Changing a Minibinder Against a SURP Motif Protein

The target was a SURP motif domain-containing protein from Bilateria.

Target sequence: MPSIDVIQTPIEDGKLTTEEVPTTKPSIGIIYPPPEVRNIVDKTASFVARNGPEFENRIRQNEVNNPKFNFLQPTDAYHGYYQHKVEEFKQGRGTL

Starting binder: DEEDEEDEEEKEMEKILEAALETLDEEIDELEEEDDDDDDGEDLVEFVQLILRVLQKFARKFPRLQYRVRRLKRRFRRYRARR

Folding the sequences together gives this model.
């Protein structure tokens, strides 16, 4: 008798503690930019992941008046997406 | 003591900038290889221009890196002239 029944049992625990699912849901605070902006954001995120947060800070400070880098500002709608991509590249999961 | 730490931070920043210049050099290699048919090329060219400008500003504090920035700018200018 294969133990296929064991696999079925874990699924019924789905109502266990739905409230306790880590509520920092990645999709709630992340707004996806259009493809044109996404290319710049992805490349910048990959570059920052390789070169570190001090490099990011220098770009942010020096390009504060450049709309192409608005996503580096915490107040920008795409900042969450950018930060997510940086983390993905740091973990080796990012795709360009 | 405190001034010694700032010197170490500047040395670390120089290494970071040098690595960033190397990364950008690789990006230009990829542009030269793939090139011509991609619609994405214009966005990547703009990205390289933006990062080069940033790196040039930071490299002003580090004379050794100014030479490398000039070589990269010359290389990128040649790439653009061929398009």
């Amino acid at each position: 008798m294969p133990s296929i029944d064991v696999i079925q049992t874990p699924i019924e625990d789905g109502k266990l503690t739905t409230e306790e699912v880590p509520t920092t849901k990645p999709s709630i605070g992340i707004i996806y930019p259009p493809p044109e902006v996404r290319n710049i954001v992805d490349k910048t995120a990959s570059f920052v992941a390789r070169n570190g947060p001090e490099f990011e800070n220098r770009i942010r400070q020096n390009e504060v008046n450049n709309p192409k880098f608005n996503f580096l500002q915490p107040t920008d709608a795409y900042h969450g997406y950018y930060q997510h991509k940086v983390e993905e590249f740091k973990q080796g999961r990012g795709t360009l | 003591d405190e001034e010694d730490e700032e010197d170490e931070e500047e040395k670390e920043m120089e290494k970071i900038l040098e690595a960033a210049l190397e990364t950008l050099d690789e990006e230009i290699d990829e542009l030269e290889e793939e090139d011509d048919d991609d619609d994405d090329g214009e966005d990547l060219v703009e990205f390289v221009q933006l990062i080069l400008r940033v790196l040039q500003k930071f490299a002003r504090k580090f004379p050794r890196l100014q030479y490398r920035v000039r070589r990269l700018k010359r290389r990128f200018r040649r790439y653009r002239a061929r398009r």

All structures and binding outcomes here are computed predictions, with no measurements behind them.

1. The first variant changed glutamate 12 to arginine and threonine 23 to serine in the binder's first helix, and aspartate 39 to glutamate in its second. Only Thr23 had held steady contacts, against target Phe47 and Arg50. With these changes applied, predicted binding went up, and the variant became the working design. Arg12 formed a salt bridge with target Glu54, Ser23 kept Phe47 and hydrogen-bonded to target Asn51, and Glu39 stayed free. Either new polar link could have helped.

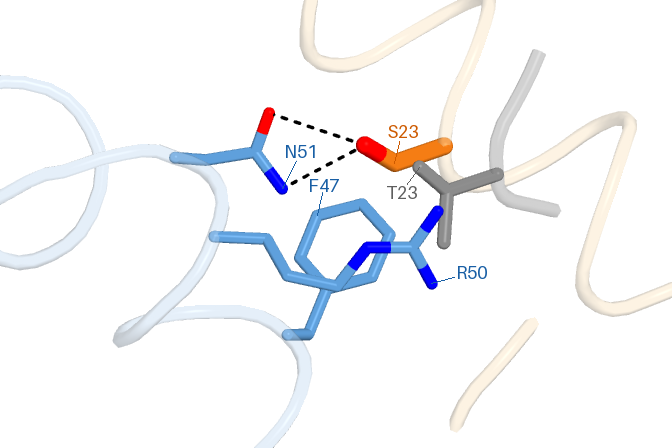
Threonine 23 to serine beside target Phe47, Arg50 and Asn51, with the old side chain gray, the new one orange and target residues blue. Dashes in these pictures mark polar contacts in a single prediction; the text counts only contacts that most of the models share.

2. Leucine 17 to tyrosine and serine 23 to glutamine both altered the first helix. Leu17 had rested on target Phe55, and Ser23 on target Phe47 and Asn51. The binder bearing them was predicted to engage about as tightly as the working design, which stayed. Both kept the old contacts, while Tyr17 added a hydrogen bond to target Arg58 and Gln23 reached target Arg50. Extra contacts evidently did not guarantee a gain.

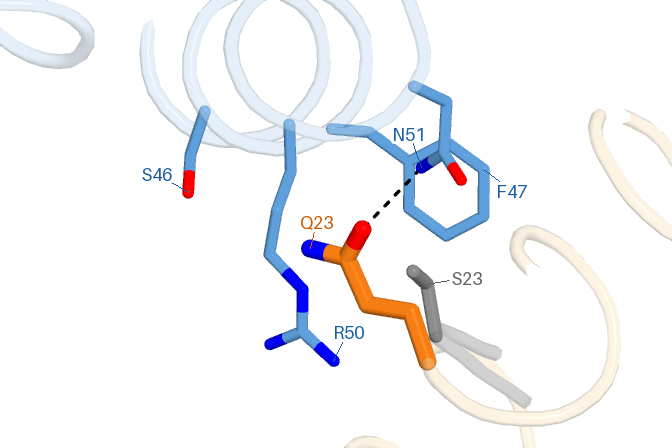
Serine 23 to glutamine near target Phe47, Arg50 and Asn51.

3. Next came leucine 17 to phenylalanine and, in the second helix, aspartate 43 to serine and phenylalanine 58 to leucine. The old residues had touched target Phe55, Ile40 and Arg58, respectively. This form was modelled to grip about as tightly and was not kept. Phe17 stayed on target Phe55, Ser43 moved to target Asn39, and Leu58 met target Arg58 and Asn62. The hydrophobic exchanges probably preserved similar packing.

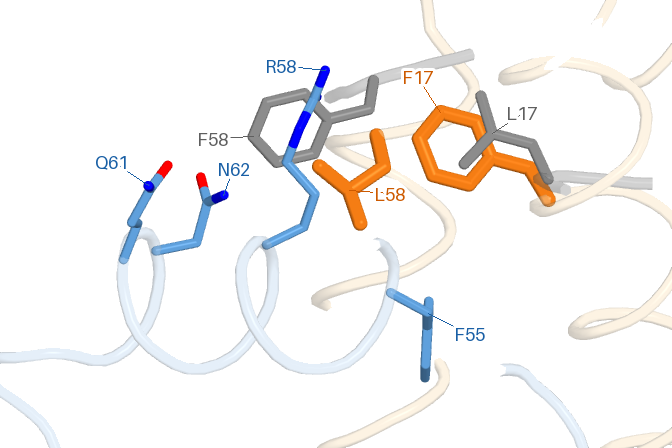
Phenylalanine 58 to leucine and leucine 17 to phenylalanine near target Phe55, Arg58 and Asn62.

4. This variant combined arginine 12 to lysine, leucine 24 to valine and leucine 50 to glutamine. Arg12 had paired with target Glu54, Leu24 had touched target Phe47, and Leu50, in the second helix, had lain against target Ile59, Glu63 and Phe69. In the prediction, it looked like a large step backward. Lys12 only grazed Glu54, and Val24 kept its contact. Gln50 hydrogen-bonded to target Asn66 and touched target Lys68 and Phe69, but left Ile59. A polar amide may have suited this partly hydrophobic patch poorly.

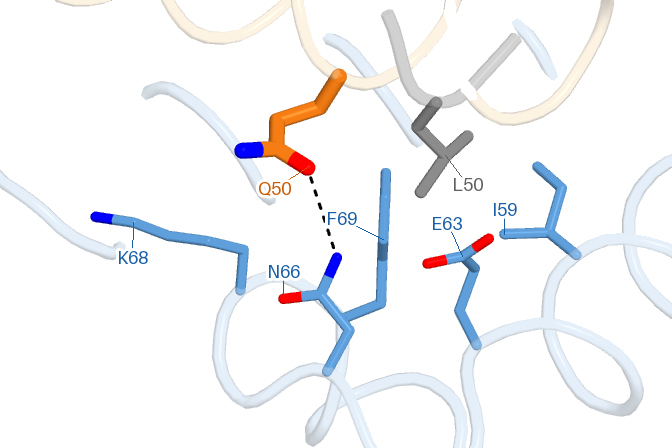
Leucine 50 to glutamine among target Ile59, Glu63, Asn66, Lys68 and Phe69.

5. Arginine 12 to methionine, glutamate 46 to arginine and leucine 50 to proline replaced the binder's partners for target Glu54, Lys68 and the Phe69 patch, respectively. The predicted verdict was much worse binding. No reliable bound arrangement emerged. Proline could have disrupted the second helix, Arg46 could have repelled target Lys68, and methionine could not form a salt bridge.

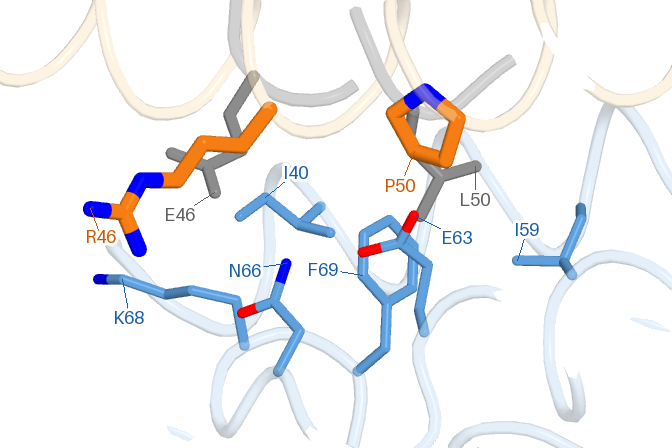
Leucine 50 to proline and glutamate 46 to arginine, with target Ile59, Glu63, Lys68 and Phe69.

6. Leucine 17 to methionine was paired with lysine 57 to glutamine, in the second helix. Leu17 had contacted target Phe55, and Lys57 had hydrogen-bonded to target Asn62. With both in place, the binder was predicted to underperform the working design. Met17 kept its contact, but Gln57 only brushed target Arg58 and Asn62, so the missing hydrogen bond was a plausible cost.

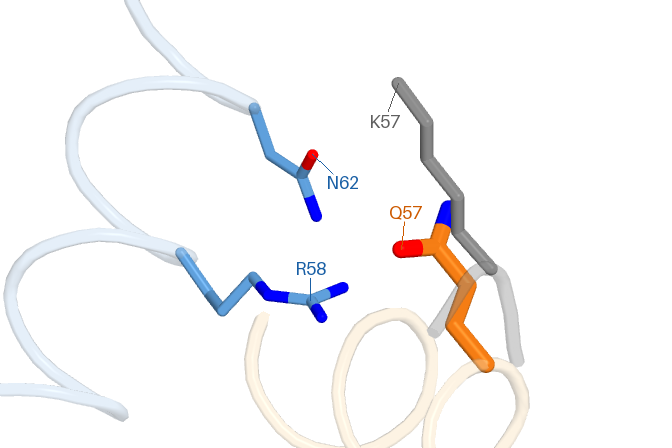
Lysine 57 to glutamine near target Arg58 and Asn62.

7. The changes were isoleucine 16 to leucine, alanine 20 to glycine, glutamate 46 to threonine and phenylalanine 47 to valine. In the first helix, Ile16 had touched target Glu54 and Phe55, and Ala20 target Phe47, Asn51 and Phe55. In the second, Glu46 had paired with target Lys68, and the binder's Phe47 had met target Lys43, Thr44 and Phe47. Once they were applied, predicted binding went down. Leu16 kept only Phe55, Gly20 kept only a backbone hydrogen bond to Asn51, and Thr46 traded the salt bridge for target Phe69. Val47 touched target Ile40, Lys43 and Phe69, but was probably too short to replace the ring against target Phe47.

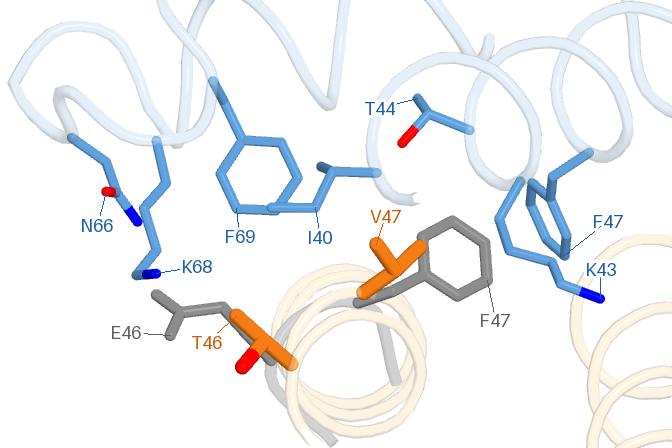
Phenylalanine 47 to valine and glutamate 46 to threonine near target Lys43, Thr44, Phe47, Lys68 and Phe69.

8. Alanine 20 to glycine returned with aspartate 40 to tyrosine, in the second helix. Ala20 had lain against target Phe47 and Phe55, and Asp40 had hydrogen-bonded to target Asn39. The binder bearing this pair was predicted to engage more tightly and became the working design. Gly20 lost the packing but kept the backbone bond to target Asn51, while Tyr40 leaned on Asn39 without a hydrogen bond. These contacts did not explain the gain.

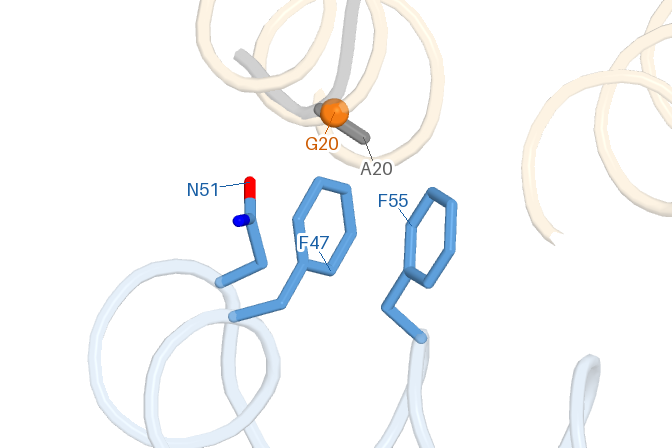
Alanine 20 to glycine beside target Phe47, Asn51 and Phe55.

9. Isoleucine 16 to valine accompanied leucine 50 to asparagine. Ile16 had touched target Glu54 and Phe55, and Leu50 target Ile59, Glu63 and Phe69. This form was modelled to grip far less tightly. Val16 retained only Phe55 and Asn50 only Phe69, while binder Glu9 came near the like-charged target Glu54. As in variant 4, an amide at position 50 was a likely liability.

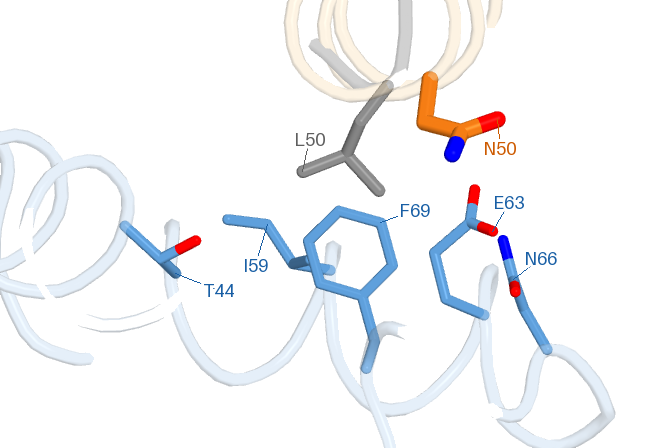
Leucine 50 to asparagine near target Ile59, Glu63 and Phe69.

10. This variant made isoleucine 16 to methionine, glutamate 26 to asparagine, leucine 50 to tyrosine and arginine 53 to methionine. Ile16 and Leu50 had packed as before, while Glu26 and Arg53, one on each helix, had formed salt bridges with target Arg50 and Glu63. By prediction, it looked like a major setback. Met16 preserved its contacts, but both bridges vanished. Tyr50 kept target Glu63 and Phe69, left Ile59 and hydrogen-bonded to Asn66. Lost charge pairs and a bulky polar ring could both have contributed.

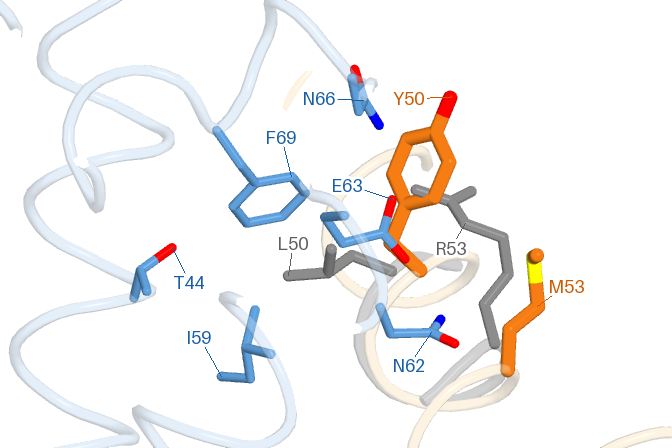
Leucine 50 to tyrosine and arginine 53 to methionine near target Ile59, Glu63, Asn66 and Phe69.

11. Methionine 13 to glutamine, in the first helix, came with phenylalanine 47 to tryptophan. Met13 had rested on target Arg58, and the binder's Phe47 on target Lys43, Thr44 and Phe47. In short, better binding was expected, and this became the working design. Gln13 made only glancing contacts. Trp47 kept all its predecessor's partners and hydrogen-bonded to Thr44, suggesting that a broad ring with a donor nitrogen suited the site. Binder Leu50 meanwhile lost target Ile59 and Glu63.

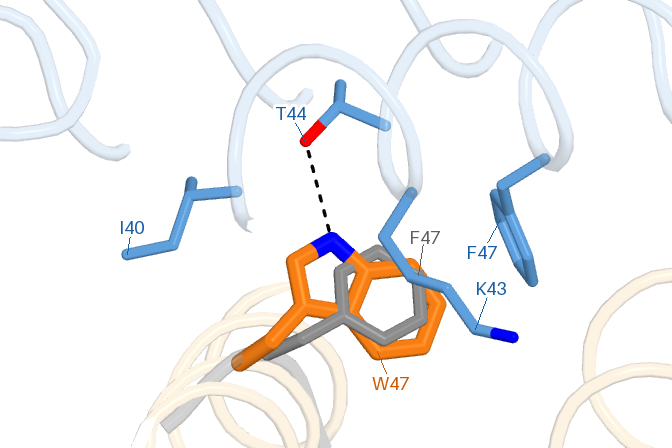
Phenylalanine 47 to tryptophan against target Lys43, Thr44 and Phe47.

12. Glutamine 13 to tyrosine and tryptophan 47 to tyrosine followed. Gln13 had skimmed target Glu54 and Arg58, and Trp47 had held target Lys43, Thr44 and Phe47. With these in place, the binder fell far below the working design in predicted binding. Tyr13 hydrogen-bonded to target Arg58, but Tyr47 touched only target Ile40 and Lys43. Losing Thr44 and Phe47 was the likelier cause, suggesting that aromatic rings were not interchangeable here.

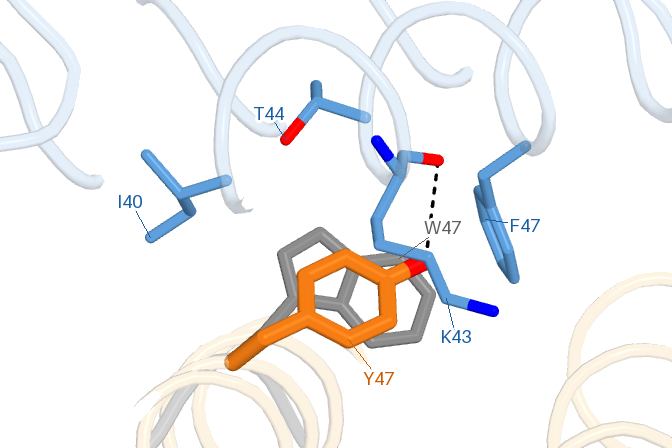
Tryptophan 47 to tyrosine near target Ile40, Lys43, Thr44 and Phe47.

13. Glutamine 13 to glutamate and lysine 57 to arginine replaced a light touch on target Glu54 and Arg58 and a contact with target Asn62. When they were applied, predicted binding stayed about flat, and neither was kept. Glu13 formed a salt bridge with Arg58, and Arg57 hydrogen-bonded to Asn62. Competition from water may have limited the value of these links.

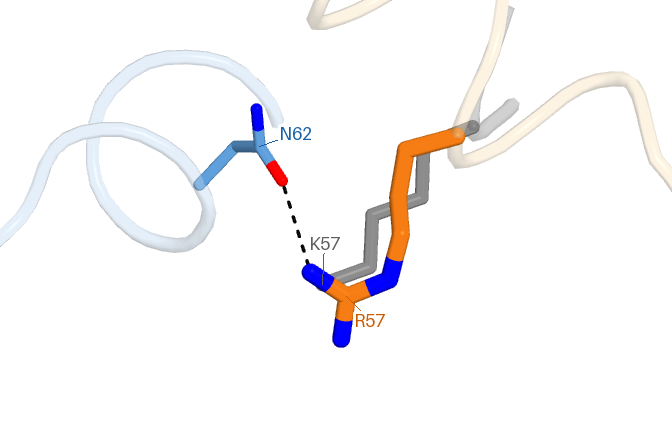
Lysine 57 to arginine beside target Asn62.

14. This variant joined serine 23 to threonine with three second-helix changes: aspartate 43 to serine, leucine 44 to methionine and leucine 50 to alanine. Ser23 had engaged target Phe47, Arg50 and Asn51, and Asp43 had grazed target Glu36, Asn39 and Ile40. Leu44 had touched target Lys43, and Leu50 only target Phe69. The resulting binder was predicted to engage more tightly and became the working design. Thr23 kept serine's contacts, Ser43 settled on Ile40, Met44 added Asn39, and Ala50 met target Glu63 and Phe69. Alanine's small, nonpolar, helix-favoring side chain may have fitted well, though no change was tested alone.

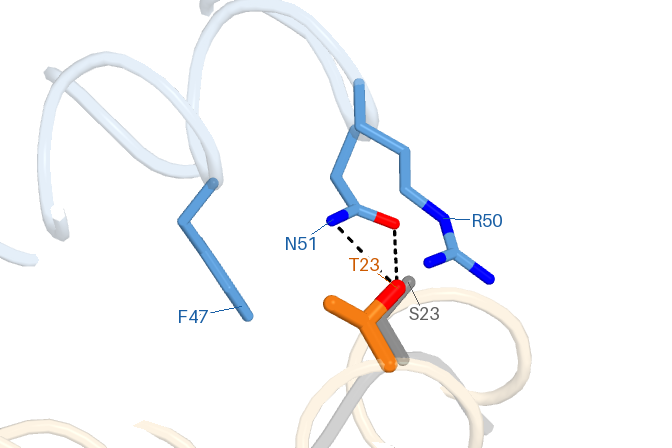
Serine 23 to threonine beside target Phe47, Arg50 and Asn51.

15. Leucine 17 to phenylalanine, glutamate 27 to aspartate and glutamate 30 to aspartate in the first helix came with serine 43 to glycine. Leu17 had brushed target Phe55, both glutamates had paired with target Lys43, and Ser43 had touched target Ile40. This form was modelled to grip much less tightly. Phe17 remained marginal and Asp27 kept its bridge, but Asp30 lost contact and Gly43 nearly did. Shorter reach and the weak helix propensity of aspartate and glycine may have combined.

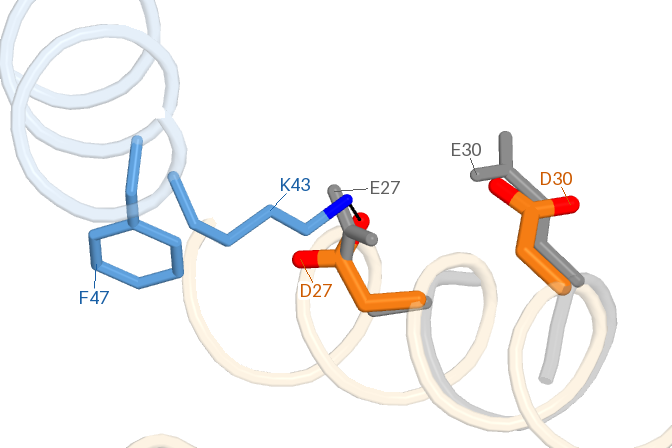
Glutamates 27 and 30 to aspartate near target Lys43 and Phe47.

16. The next changes were glutamate 27 to proline, glutamate 46 to methionine and tryptophan 47 to phenylalanine. The glutamates had paired with target Lys43 and Lys68, respectively, and Trp47 had touched target Lys43, Phe47 and Phe69 while hydrogen-bonding to Thr44. The prediction made this look like a step backward. Pro27 lost contact, Met46 merely lay against Lys68, and the binder's Phe47 packed without a hydrogen bond. Binder Glu30 also released Lys43. Lost polar links and proline's strain on the helix were plausible causes.

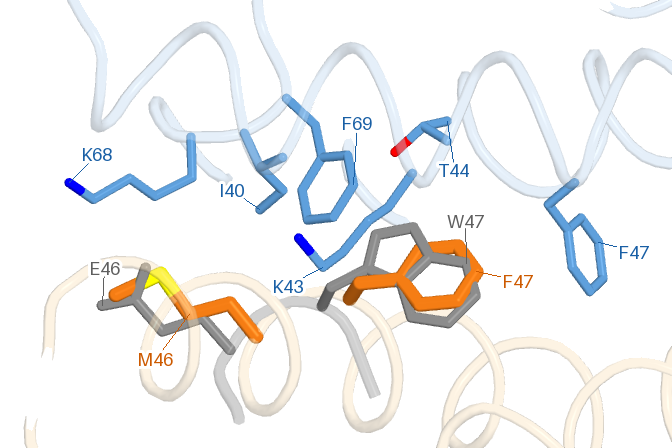
Tryptophan 47 to phenylalanine and glutamate 46 to methionine near target Lys43, Thr44, Phe47 and Lys68.

17. Methionine 44 to aspartate, tryptophan 47 to aspartate and isoleucine 51 to tryptophan all lay in the second helix. Met44 had touched target Asn39 and Lys43, Trp47 the site around target Thr44, and Ile51 target Phe47 and Ile59. The upshot was far weaker predicted binding. The binder shifted: Asp44 hardly reached Asn39, Asp47 turned to target Asn39, Ile40 and Lys68, and Trp51 covered target Ile40, Thr44 and Phe47. The relocated ring apparently could not compensate for replacing hydrophobic residues with charges.

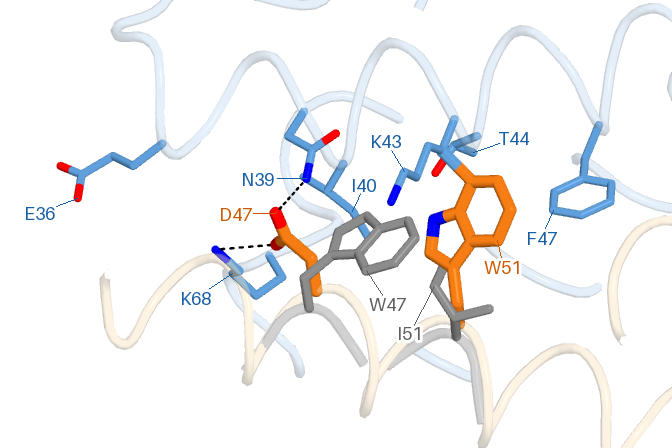
Tryptophan 47 to aspartate and isoleucine 51 to tryptophan near target Ile40, Thr44, Phe47 and Lys68, with the old binder laid onto the new pose.

18. Threonine 23 to methionine came with glutamate 27 to aspartate and glutamate 46 to aspartate. Thr23 had hydrogen-bonded to target Arg50 and Asn51, and the glutamates had paired with target Lys43 and Lys68. With these in place, the binder roughly matched the working design in predicted binding and was not adopted. Met23 lost the hydrogen bonds but still touched target Phe47 and Arg50, and both aspartates kept their bridges. Packing and charge seemed to matter more here than exact identity.

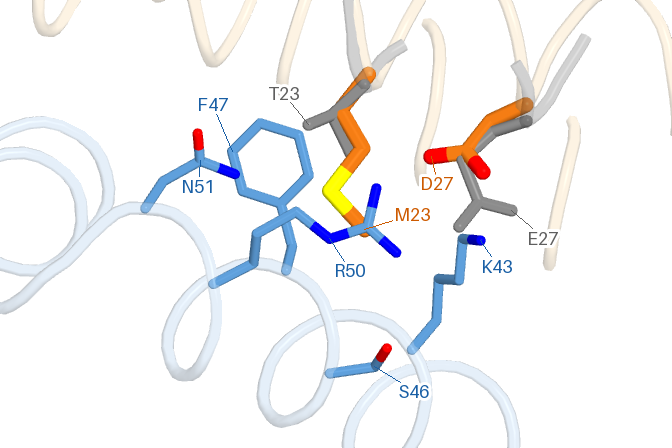
Threonine 23 to methionine and glutamate 27 to aspartate near target Lys43, Phe47, Arg50 and Asn51.

19. Glycine 20 to glutamine was combined with tryptophan 47 to aspartate. Gly20 had sat lightly against target Phe47, Asn51 and Phe55, and Trp47 had engaged target Lys43, Thr44, Phe47 and Phe69. With both applied, predicted binding dropped steeply. No dependable complex emerged. Removing the large ring probably hurt, as in variant 17, and glutamine may have crowded the target.

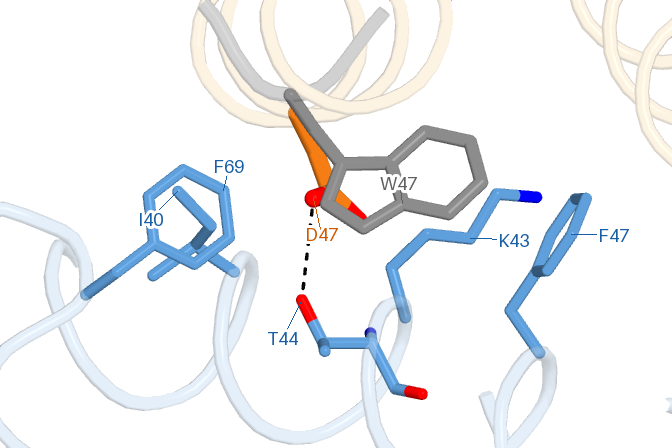
Tryptophan 47 to aspartate with target Lys43, Thr44, Phe47 and Phe69.

The best design was variant 14, which also carried forward changes from variants 1, 8 and 11. It was predicted to bind far better than the starting binder, with a confidently modelled interface.

Final binder: DEEDEEDEEEKRQEKILEAGLETLDEEIDELEEEDDDDEYGESMVEWVQAILRVLQKFARKFPRLQYRVRRLKRRFRRYRARR

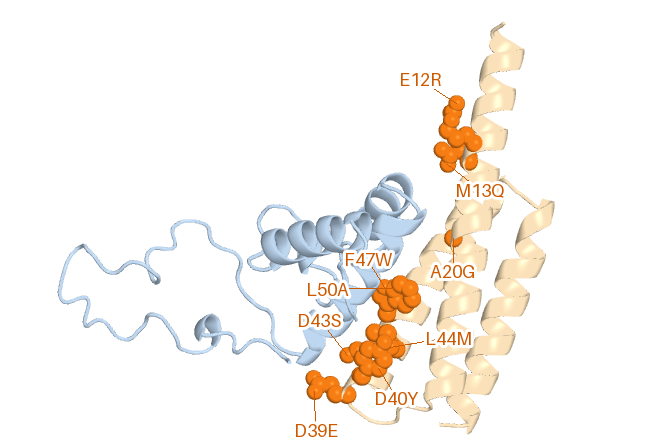
The final complex, with the target pale blue, the binder pale orange and side chains that differ from the start as orange spheres.

The predictions favored hydrophobic cover for target Phe47, Phe55, Ile59 and Phe69, supplied by binder Ile16, Trp47, Ala50, Ile51, Val54, Leu55 and Phe58. Position 47 did best with tryptophan, which could also hydrogen-bond to target Thr44. Position 50 suited alanine or leucine, and position 20 was small in every favored design. Position 23 accepted several side chains that lay against target Phe47.

Around this core, the predictions favored complementary charges: acids at binder positions 27 and 30 for target Lys43, at 26 for Arg50 and at 46 for Lys68, with arginine at 53 for target Glu63. They disfavored variants with amides or tyrosine at 50, with valine, tyrosine or aspartate at 47, or with proline in either helix. Because changes always came in groups, each single-position preference remained an inference.